# Minibinder variants against bacterial dichloromethane dehalogenase

Target sequence: MRILYHIPLSPACRKIRLILAEKRLPFELMTEKVWEKREEFLKFNPVGTVPVLVEENGLAIPESYAISEYLEEAYPDTSLLGRTLGERVEVRRLVSWMEGVFSQEVTDKLLGEKYMKRFLRKGNPDGTAIRQGYTALYFYLEYLGWLAEMRIWLAGSFFSQADLTAAAYLSSLDFIGDIDWSRIPAVKEWYARVKCRPCFRSLLQDRISGITPPIHYADLDF

Starting binder: MSDKERWLRRILRKILRKYDADRRAGRDEREVDAEYREFLRLMARTRNISYAEVERRVREVQQ

The predicted pose of the binder on its target:
């Protein structure tokens, strides 16, 4: 059985959970407390980060980008990149944008400051960073809303890794109560469509000690 | 005009209305100004243009 080493609220890990489930690839989850720097885990990934996918044959693949590209090459029959060159470019553009810009300007400043910082022993939450994170969140949600109004799915007329990646990132923020969905109805409508997919169910069932998600988090009709 | 220009004008108008509403609701002017400036910095960074160019485009939208 393949194993995904993860942290439940990590958006990069959630992206891979969604991809595996959408491709109908069986896997087992192992929660890795990366701050413990376990020697056995560092043998899989010397950087000490999650996600790490370990296939049954022992192949260990760190980094969400490498994992998602591996899964497309290893399991091409259930591709999530689109069909044409132009479609694949747009999917990869949006995935890269989420994992780069959105992650740095939003996720690191909200989830990072409010949740991860205490486990990494990096001091108290920075109120300026959090305020900047909220401003960036709604700035980037306006862009996602524009794409959702103009397209069937974020990258075009087809469901893709762009939708799964964006939804993974938003789901972590929704879990900690950071998204006011009433401000961005186009994104809410698009997110509801992703949320209704069977691949999303396990994310909605996550339970994390010390955090109670808002009631709407697991509600498909929110 | 291009789809990117239509999006830029739309978002600028929406954000101007939001911060005008915040001021009318009696929010602290320094907090509102800080949020507004941060939004413009994000716009400049995202569009790879200067902050001054963003401000020029704001003035165009306000006409």
């Amino acid at each position: 059985m393949r194993i995904l080493y993860h942290i439940p609220l990590s958006p990069a890990c959630r992206k891979i959970r969604l991809i595996l489930a959408e491709k109908r690839l069986p896997f087992e989850l192992m929660t890795e407390k990366v701050w413990e720097k376990r020697e056995e885990f560092l043998k899989f990934n010397p950087v000490g980060t999650v996600p790490v996918l370990v296939e049954e044959n022992g192949l260990a693949i760190p980094e969400s980008y490498a994992i998602s590209e591996y899964l497309e090459e290893a399991y091409p029959d259930t591709s999530l990149l689109g069909r044409t060159l132009g479609e694949r470019v747009e999917v990869r553009r949006l995935v890269s944008w989420m994992e780069g810009v959105f992650s740095q300007e939003v996720t690191d400043k909200l989830l990072g400051e409010k949740y991860m910082k205490r486990f990494l022993r990096k001091g108290n939450p920075d109120g300026t960073a959090i305020r900047q994170g909220y401003t960036a969140l709604y700035f980037y949600l306006e862009y996602l809303g524009w794409l959702a109004e103009m397209r069937i799915w974020l990258a075009g007329s087809f469901f893709s890794q762009a939708d799964l990646t964006a939804a993974a990132y938003l789901s972590s923020l929704d879990f900690i109560g950071d998204i006011d969905w009433s401000r961005i109805p186009a994104v809410k409508e698009w997110y509801a469509r992703v949320k209704c997919r069977p691949c999303f169910r396990s994310l909605l069932q996550d339970r994390i000690s010390g955090i109670t998600p808002p009631i709407h988090y697991a509600d498909l009709d929110f | 005009m291009s789809d990117k220009e239509r999006w830029l004008r739309r978002i600028l108008r929406k954000i101007l209305r939001k911060y005008d509403a915040d001021r009318r609701a009696g929010r602290d002017e320094r907090e509102v100004d800080a949020e507004y400036r941060e939004f413009l910095r994000l716009m400049a960074r995202t569009r790879n243009i200067s902050y001054a160019e963003v401000e020029r485009r704001v003035r165009e939208v306000q006409q």

Every effect described here rests on a computer's assessment of a modelled interface, so neither structures nor outcomes are measured.

## Round 1

What happens when A34Q, E38S and F39T are made together in the binder's second helix? The starting design has no dependable placement on the target, so the old contacts are unknown.

Predicted binding is reduced, and the start remains the current lead. The variant cannot be placed either. Trading an aromatic ring for a small polar side chain might cost packing, but no single edit can be blamed.

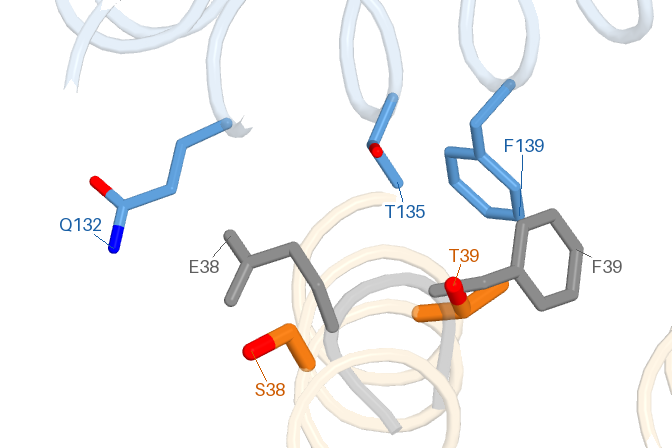
Binder edits F39T and E38S, with old side chains in gray, new ones in orange, and target residues Q132, T135 and F139 in blue. Here and below, any dashes link polar atoms that lie close in one sampled model; the discussion ignores those that don't recur across predictions.

## Round 2

How does L42A fare, trimming a leucine with no known partners in the binder's second helix?

It is predicted to weaken binding and is dropped. There are no reliable contacts to inspect, though alanine plausibly offers too little hydrophobic surface.

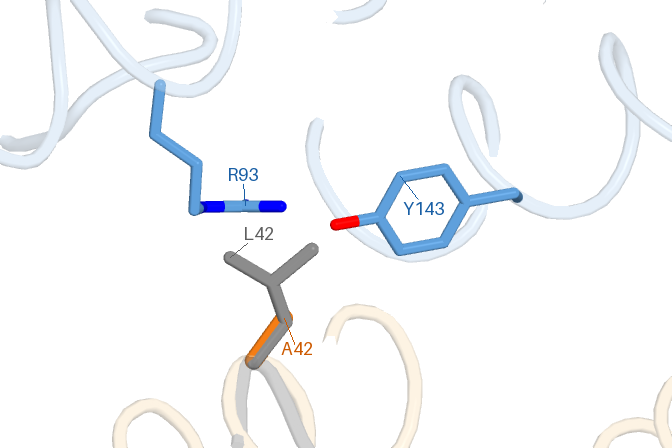
Binder edit L42A with target R93 and Y143, the old binder overlaid on the new pose.

## Round 3

What if R10N in the binder's first helix accompanies L42Y and T46N in its second? What the old residues touch is uncertain.

The trio reduces predicted binding, so the current lead stands. The variant's placement is unresolved, and the lost charge, added ring and altered polar group cannot be judged separately.

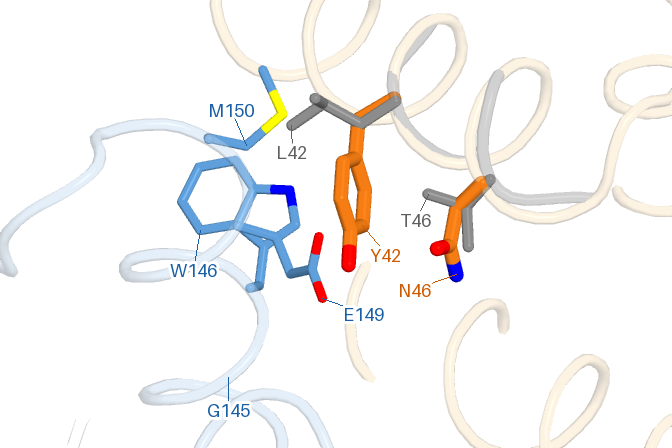
Binder edits L42Y and T46N with target W146, E149 and M150, the old binder overlaid on the new pose.

## Round 4

What does I11K do, putting a positive charge in place of a first-helix binder isoleucine whose contacts are undetermined?

Lysine is predicted to weaken binding, and isoleucine stays. No trustworthy pose emerges, but the result suggests that this position prefers a nonpolar side chain.

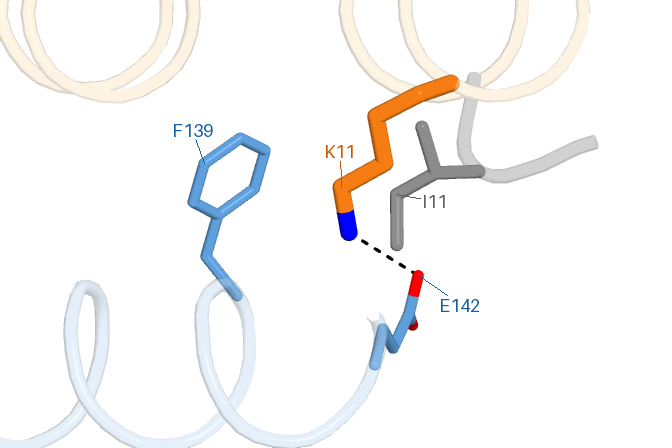
Binder edit I11K with target F139 and E142.

## Round 5

Binder E38, in the second helix, has no established partner. What follows from E38N, which shortens and neutralizes it?

Predicted binding is reduced, and the edit is discarded. The docking remains too uncertain to explain this, although asparagine's poor fit in helices may contribute.

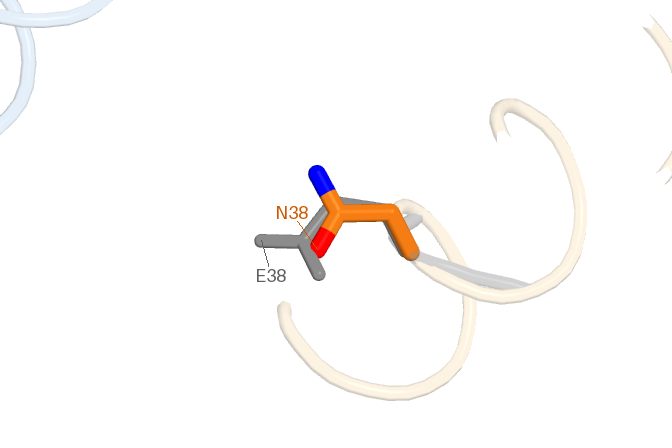
Binder edit E38N, the old binder overlaid on the new pose, with no target residue near enough to draw.

## Round 6

And if that same binder glutamate becomes aromatic, through E38Y?

Predicted binding is about unchanged, so E38 is retained. Tyrosine's contacts are unknown, but it also removes the charge, making charge loss alone an unlikely explanation for round 5.

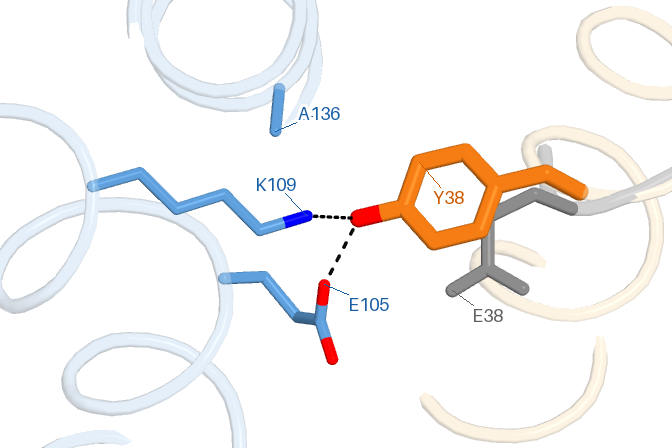
Binder edit E38Y with target E105, K109 and A136, the old binder overlaid on the new pose.

## Round 7

What comes of A34D, which puts an acid at a second-helix binder position with no assigned contacts?

It makes little difference to predicted binding, and the start is still the current lead. The complex remains ill defined; the position appears to tolerate negative charge without benefiting.

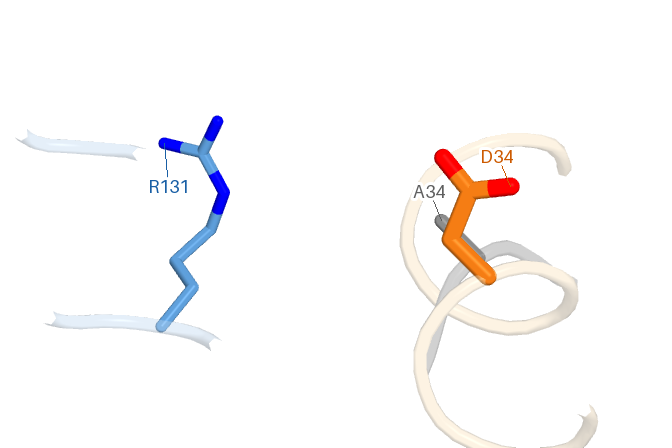
Binder edit A34D with target R131.

## Round 8

How does K4H affect the design? The binder lysine sits early in the first helix, its partners unknown.

Predicted binding is improved, and this variant becomes the current lead. The binder now has a credible pose, in which its H4 lies against target Y143 and hydrogen-bonds to it. A compact polar ring may suit that tyrosine better than a flexible, charged chain does.

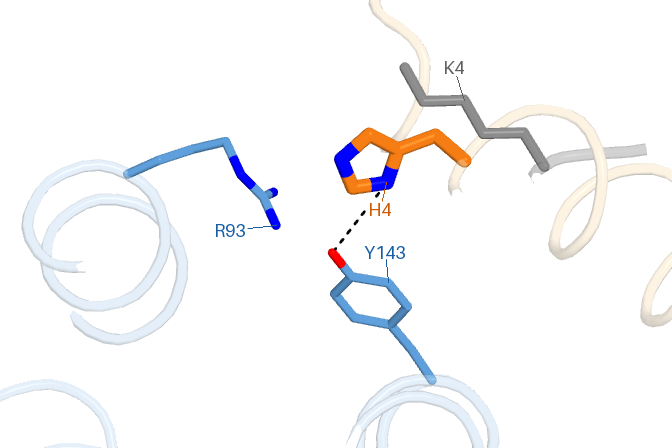
Binder edit K4H with target R93 and Y143.

## Round 9

Binder W7, in the first helix, nestles against the target aromatics F139, Y143 and W146. What is the effect of W7F?

Predicted binding stays about level, and tryptophan is kept. Phenylalanine still meets target Y143 and W146 but loses F139, suggesting that a smaller ring supplies most of the useful packing.

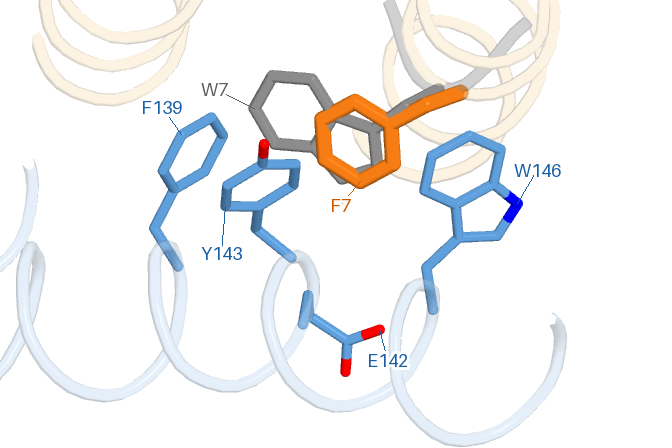
Binder edit W7F with target F139, E142, Y143 and W146.

## Round 10

Near the beginning of the first helix, binder D3 rests against target W146. What does D3Y bring?

The edit is predicted to weaken binding and is not adopted. The binder can no longer be placed reliably. Tyrosine may be too bulky here, or the acid may matter, since negative charge often stabilizes the start of a helix.

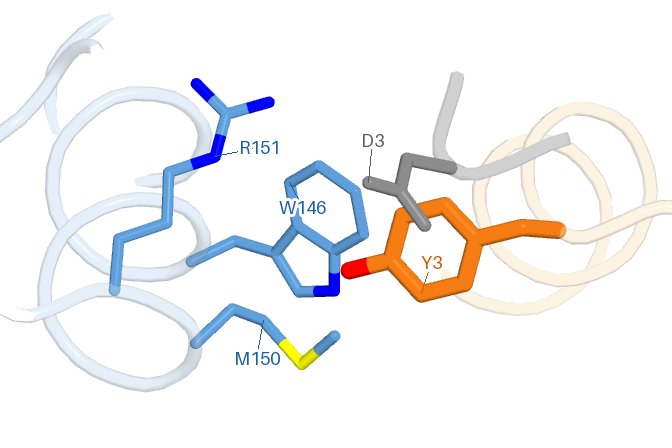
Binder edit D3Y with target W146, M150 and R151, the variant overlaid on the earlier pose.

## Round 11

In the first helix, binder I15 grazes target F139. In the second, binder F39 contacts target T135 and F139, while binder R45 hydrogen-bonds to target Q104 and forms a salt bridge with target E105. How do I15F, F39K and R45T fare together?

They reduce predicted binding, leaving the current lead in place. The pose becomes uncertain. Crowding by the new ring, charge at a hydrophobic contact and loss of arginine's polar bonds are all possible causes.

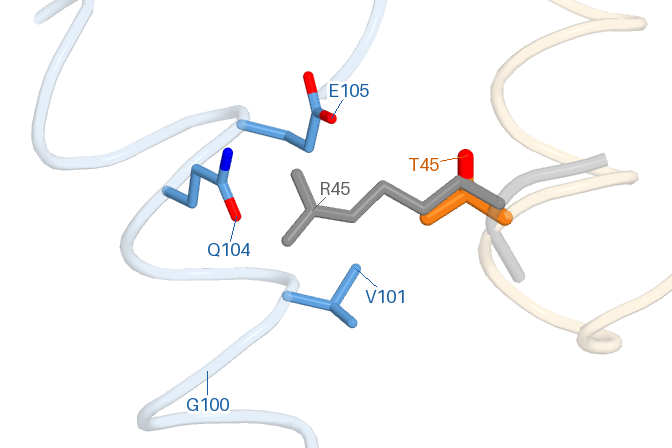
Binder edit R45T with target V101, Q104 and E105.

## Round 12

Binder R10, in the first helix, forms a salt bridge with target E149. What happens with R10Y?

Predicted binding is greatly improved, and R10Y joins K4H in the current lead. The tyrosine hydrogen-bonds to target E142 and leans on target W146. Offering both a hydroxyl and a ring probably outweighs the lost salt bridge.

Elsewhere, binder R6 and I15 settle against target W146 and F139, respectively, and binder L42 gains a backbone hydrogen bond with target Y140. Binder E38 leaves target T135.

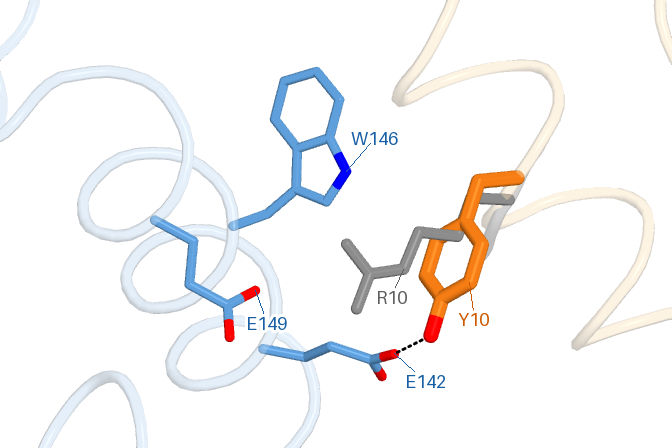
Binder edit R10Y with target E142, W146 and E149.

## Round 13

Binder I11 presses against target F139 from the first helix. What results from removing one carbon with I11V?

Valine is predicted to weaken binding, so I11 stays. It still touches target F139, but binder Y10 loses its hydrogen bond to target E142, and binder K14 and I15 lose their packing against target E142 and F139, respectively. Taken with I11K, this suggests that a sufficiently large nonpolar side chain helps position its neighbors.

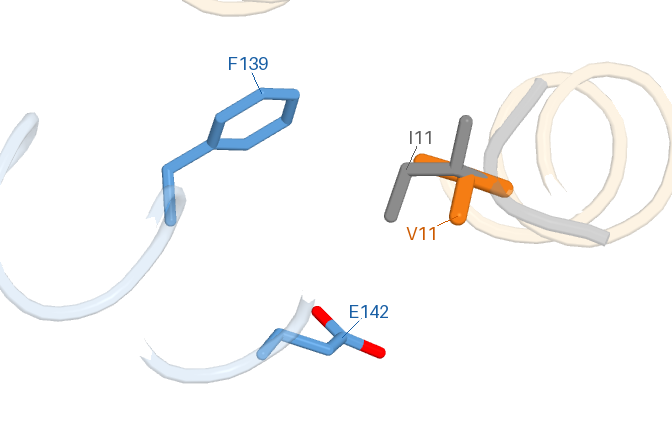
Binder edit I11V with target F139 and E142.

## Round 14

First-helix binder R6 touches target W146. In the second helix, binder L42 sits among target E105, T135, A136, F139 and Y140, and binder R45 engages target W97, V101, Q104 and E105. What do R6T, L42S and R45H do together?

Predicted binding is sharply reduced, and none is carried forward. No dependable pose survives. Serine probably cannot fill leucine's space, and histidine lacks arginine's reach and steady charge. Round 2 supports a role for binder L42, but each edit's share here is unknown.

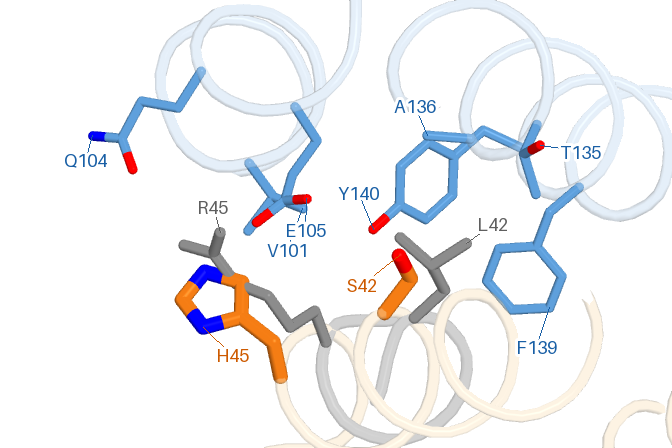
Binder edits L42S and R45H with target Q104, E105, F139 and Y140 among the surrounding residues.

## Round 15

Late in the second helix, binder T46 contacts target Y140 and Y143 and has a backbone hydrogen bond with target R93. How does T46F compare?

It is predicted to strengthen binding and enters the current lead. The ring lies among target W97, F139 and Y143, plausibly adding aromatic packing. Binder D3 trades its salt bridge with target R151 for contact with target M150, and binder H4 re-engages target Y143. Hydrogen bonds from binder Y10 and L42 to the target are lost, so the gain may reflect a broader shift.

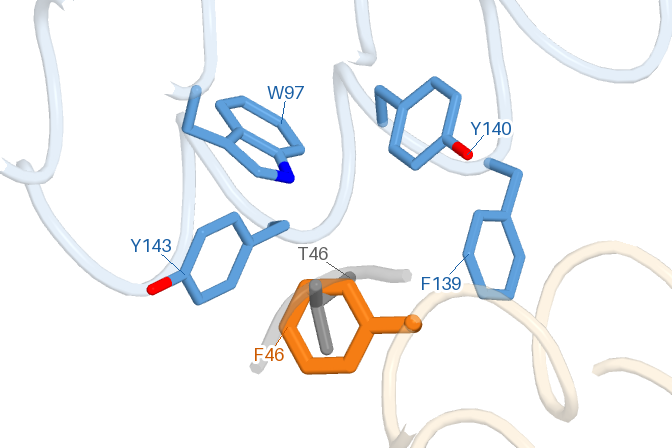
Binder edit T46F with target W97, F139, Y140 and Y143.

## Round 16

In the second helix, binder M43 touches target F139, and binder F46 touches target W97, F139 and Y143. Binder N48, in the following loop, has no lasting target partner. What comes of M43A, F46T and N48Q?

Together they improve predicted binding and become the current lead. Binder A43 still meets target F139, and binder Q48 reaches target V101. Binder T46 contacts target Y143 and, like binder R45, gains a backbone hydrogen bond with target W97. Binder D3 and Y10 recover their bonds to target R151 and E142, while binder D3 and H4 leave target M150 and Y143.

Smaller side chains may let the helix reseat, with glutamine extending the interface. Since threonine loses the direct comparison in round 15, its return cannot be credited by itself.

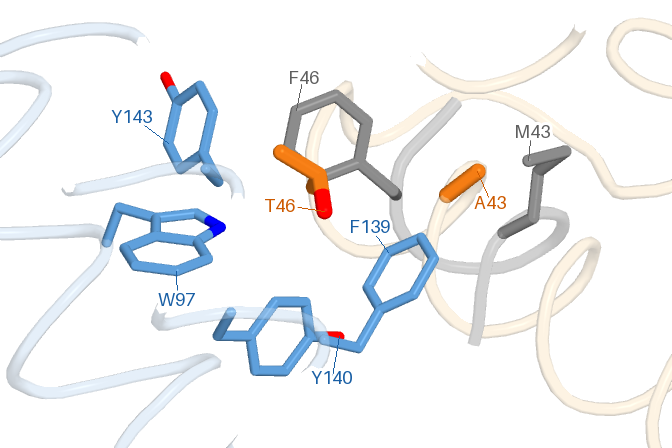
Binder edits F46T and M43A with target W97, F139, Y140 and Y143.

## What this target wants from a binder

The best design comes from round 16. It carries K4H, R10Y, M43A and N48Q, with a confidently modelled interface and far better predicted binding than the start.

Final sequence: MSDHERWLRYILRKILRKYDADRRAGRDEREVDAEYREFLRLAARTRQISYAEVERRVREVQQ

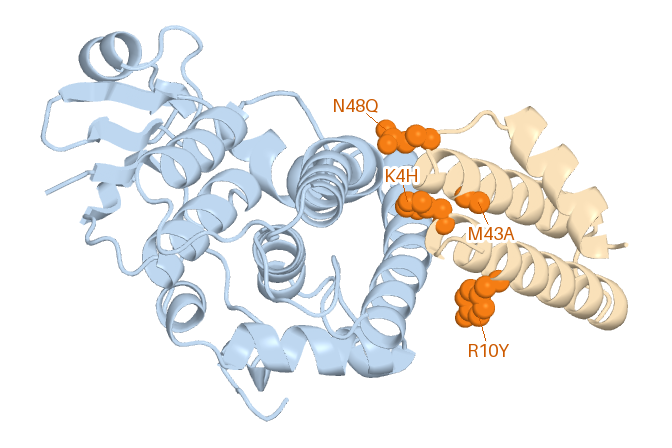
The whole final complex, with the target pale blue, the binder pale orange and side chains that differ from the start as orange spheres.

The predictions favor nonpolar cover for target F139, Y140, Y143 and W146. On the binder, that means an aromatic at 7, isoleucine at 11 and leucine at 42, probably supported by I15 and F39. Tyrosine at 10, pairing a ring with a hydrogen bond, gives the largest predicted gain from one edit.

Around this core, they favor binder histidine at 4 and aspartate at 3. Arginine at 45 appears suited to target Q104 and E105, though it is never edited alone. Binder position 46 depends on context: phenylalanine is favored alongside M43 and N48, yet threonine with A43 and Q48 does better still.

They disfavor shrinking binder I11 or L42, and placing lysine at 11, tyrosine at 3 or asparagine at 38. Polar replacements for binder F39 and shorter ones for binder R45 also look unfavorable, though only from combined edits.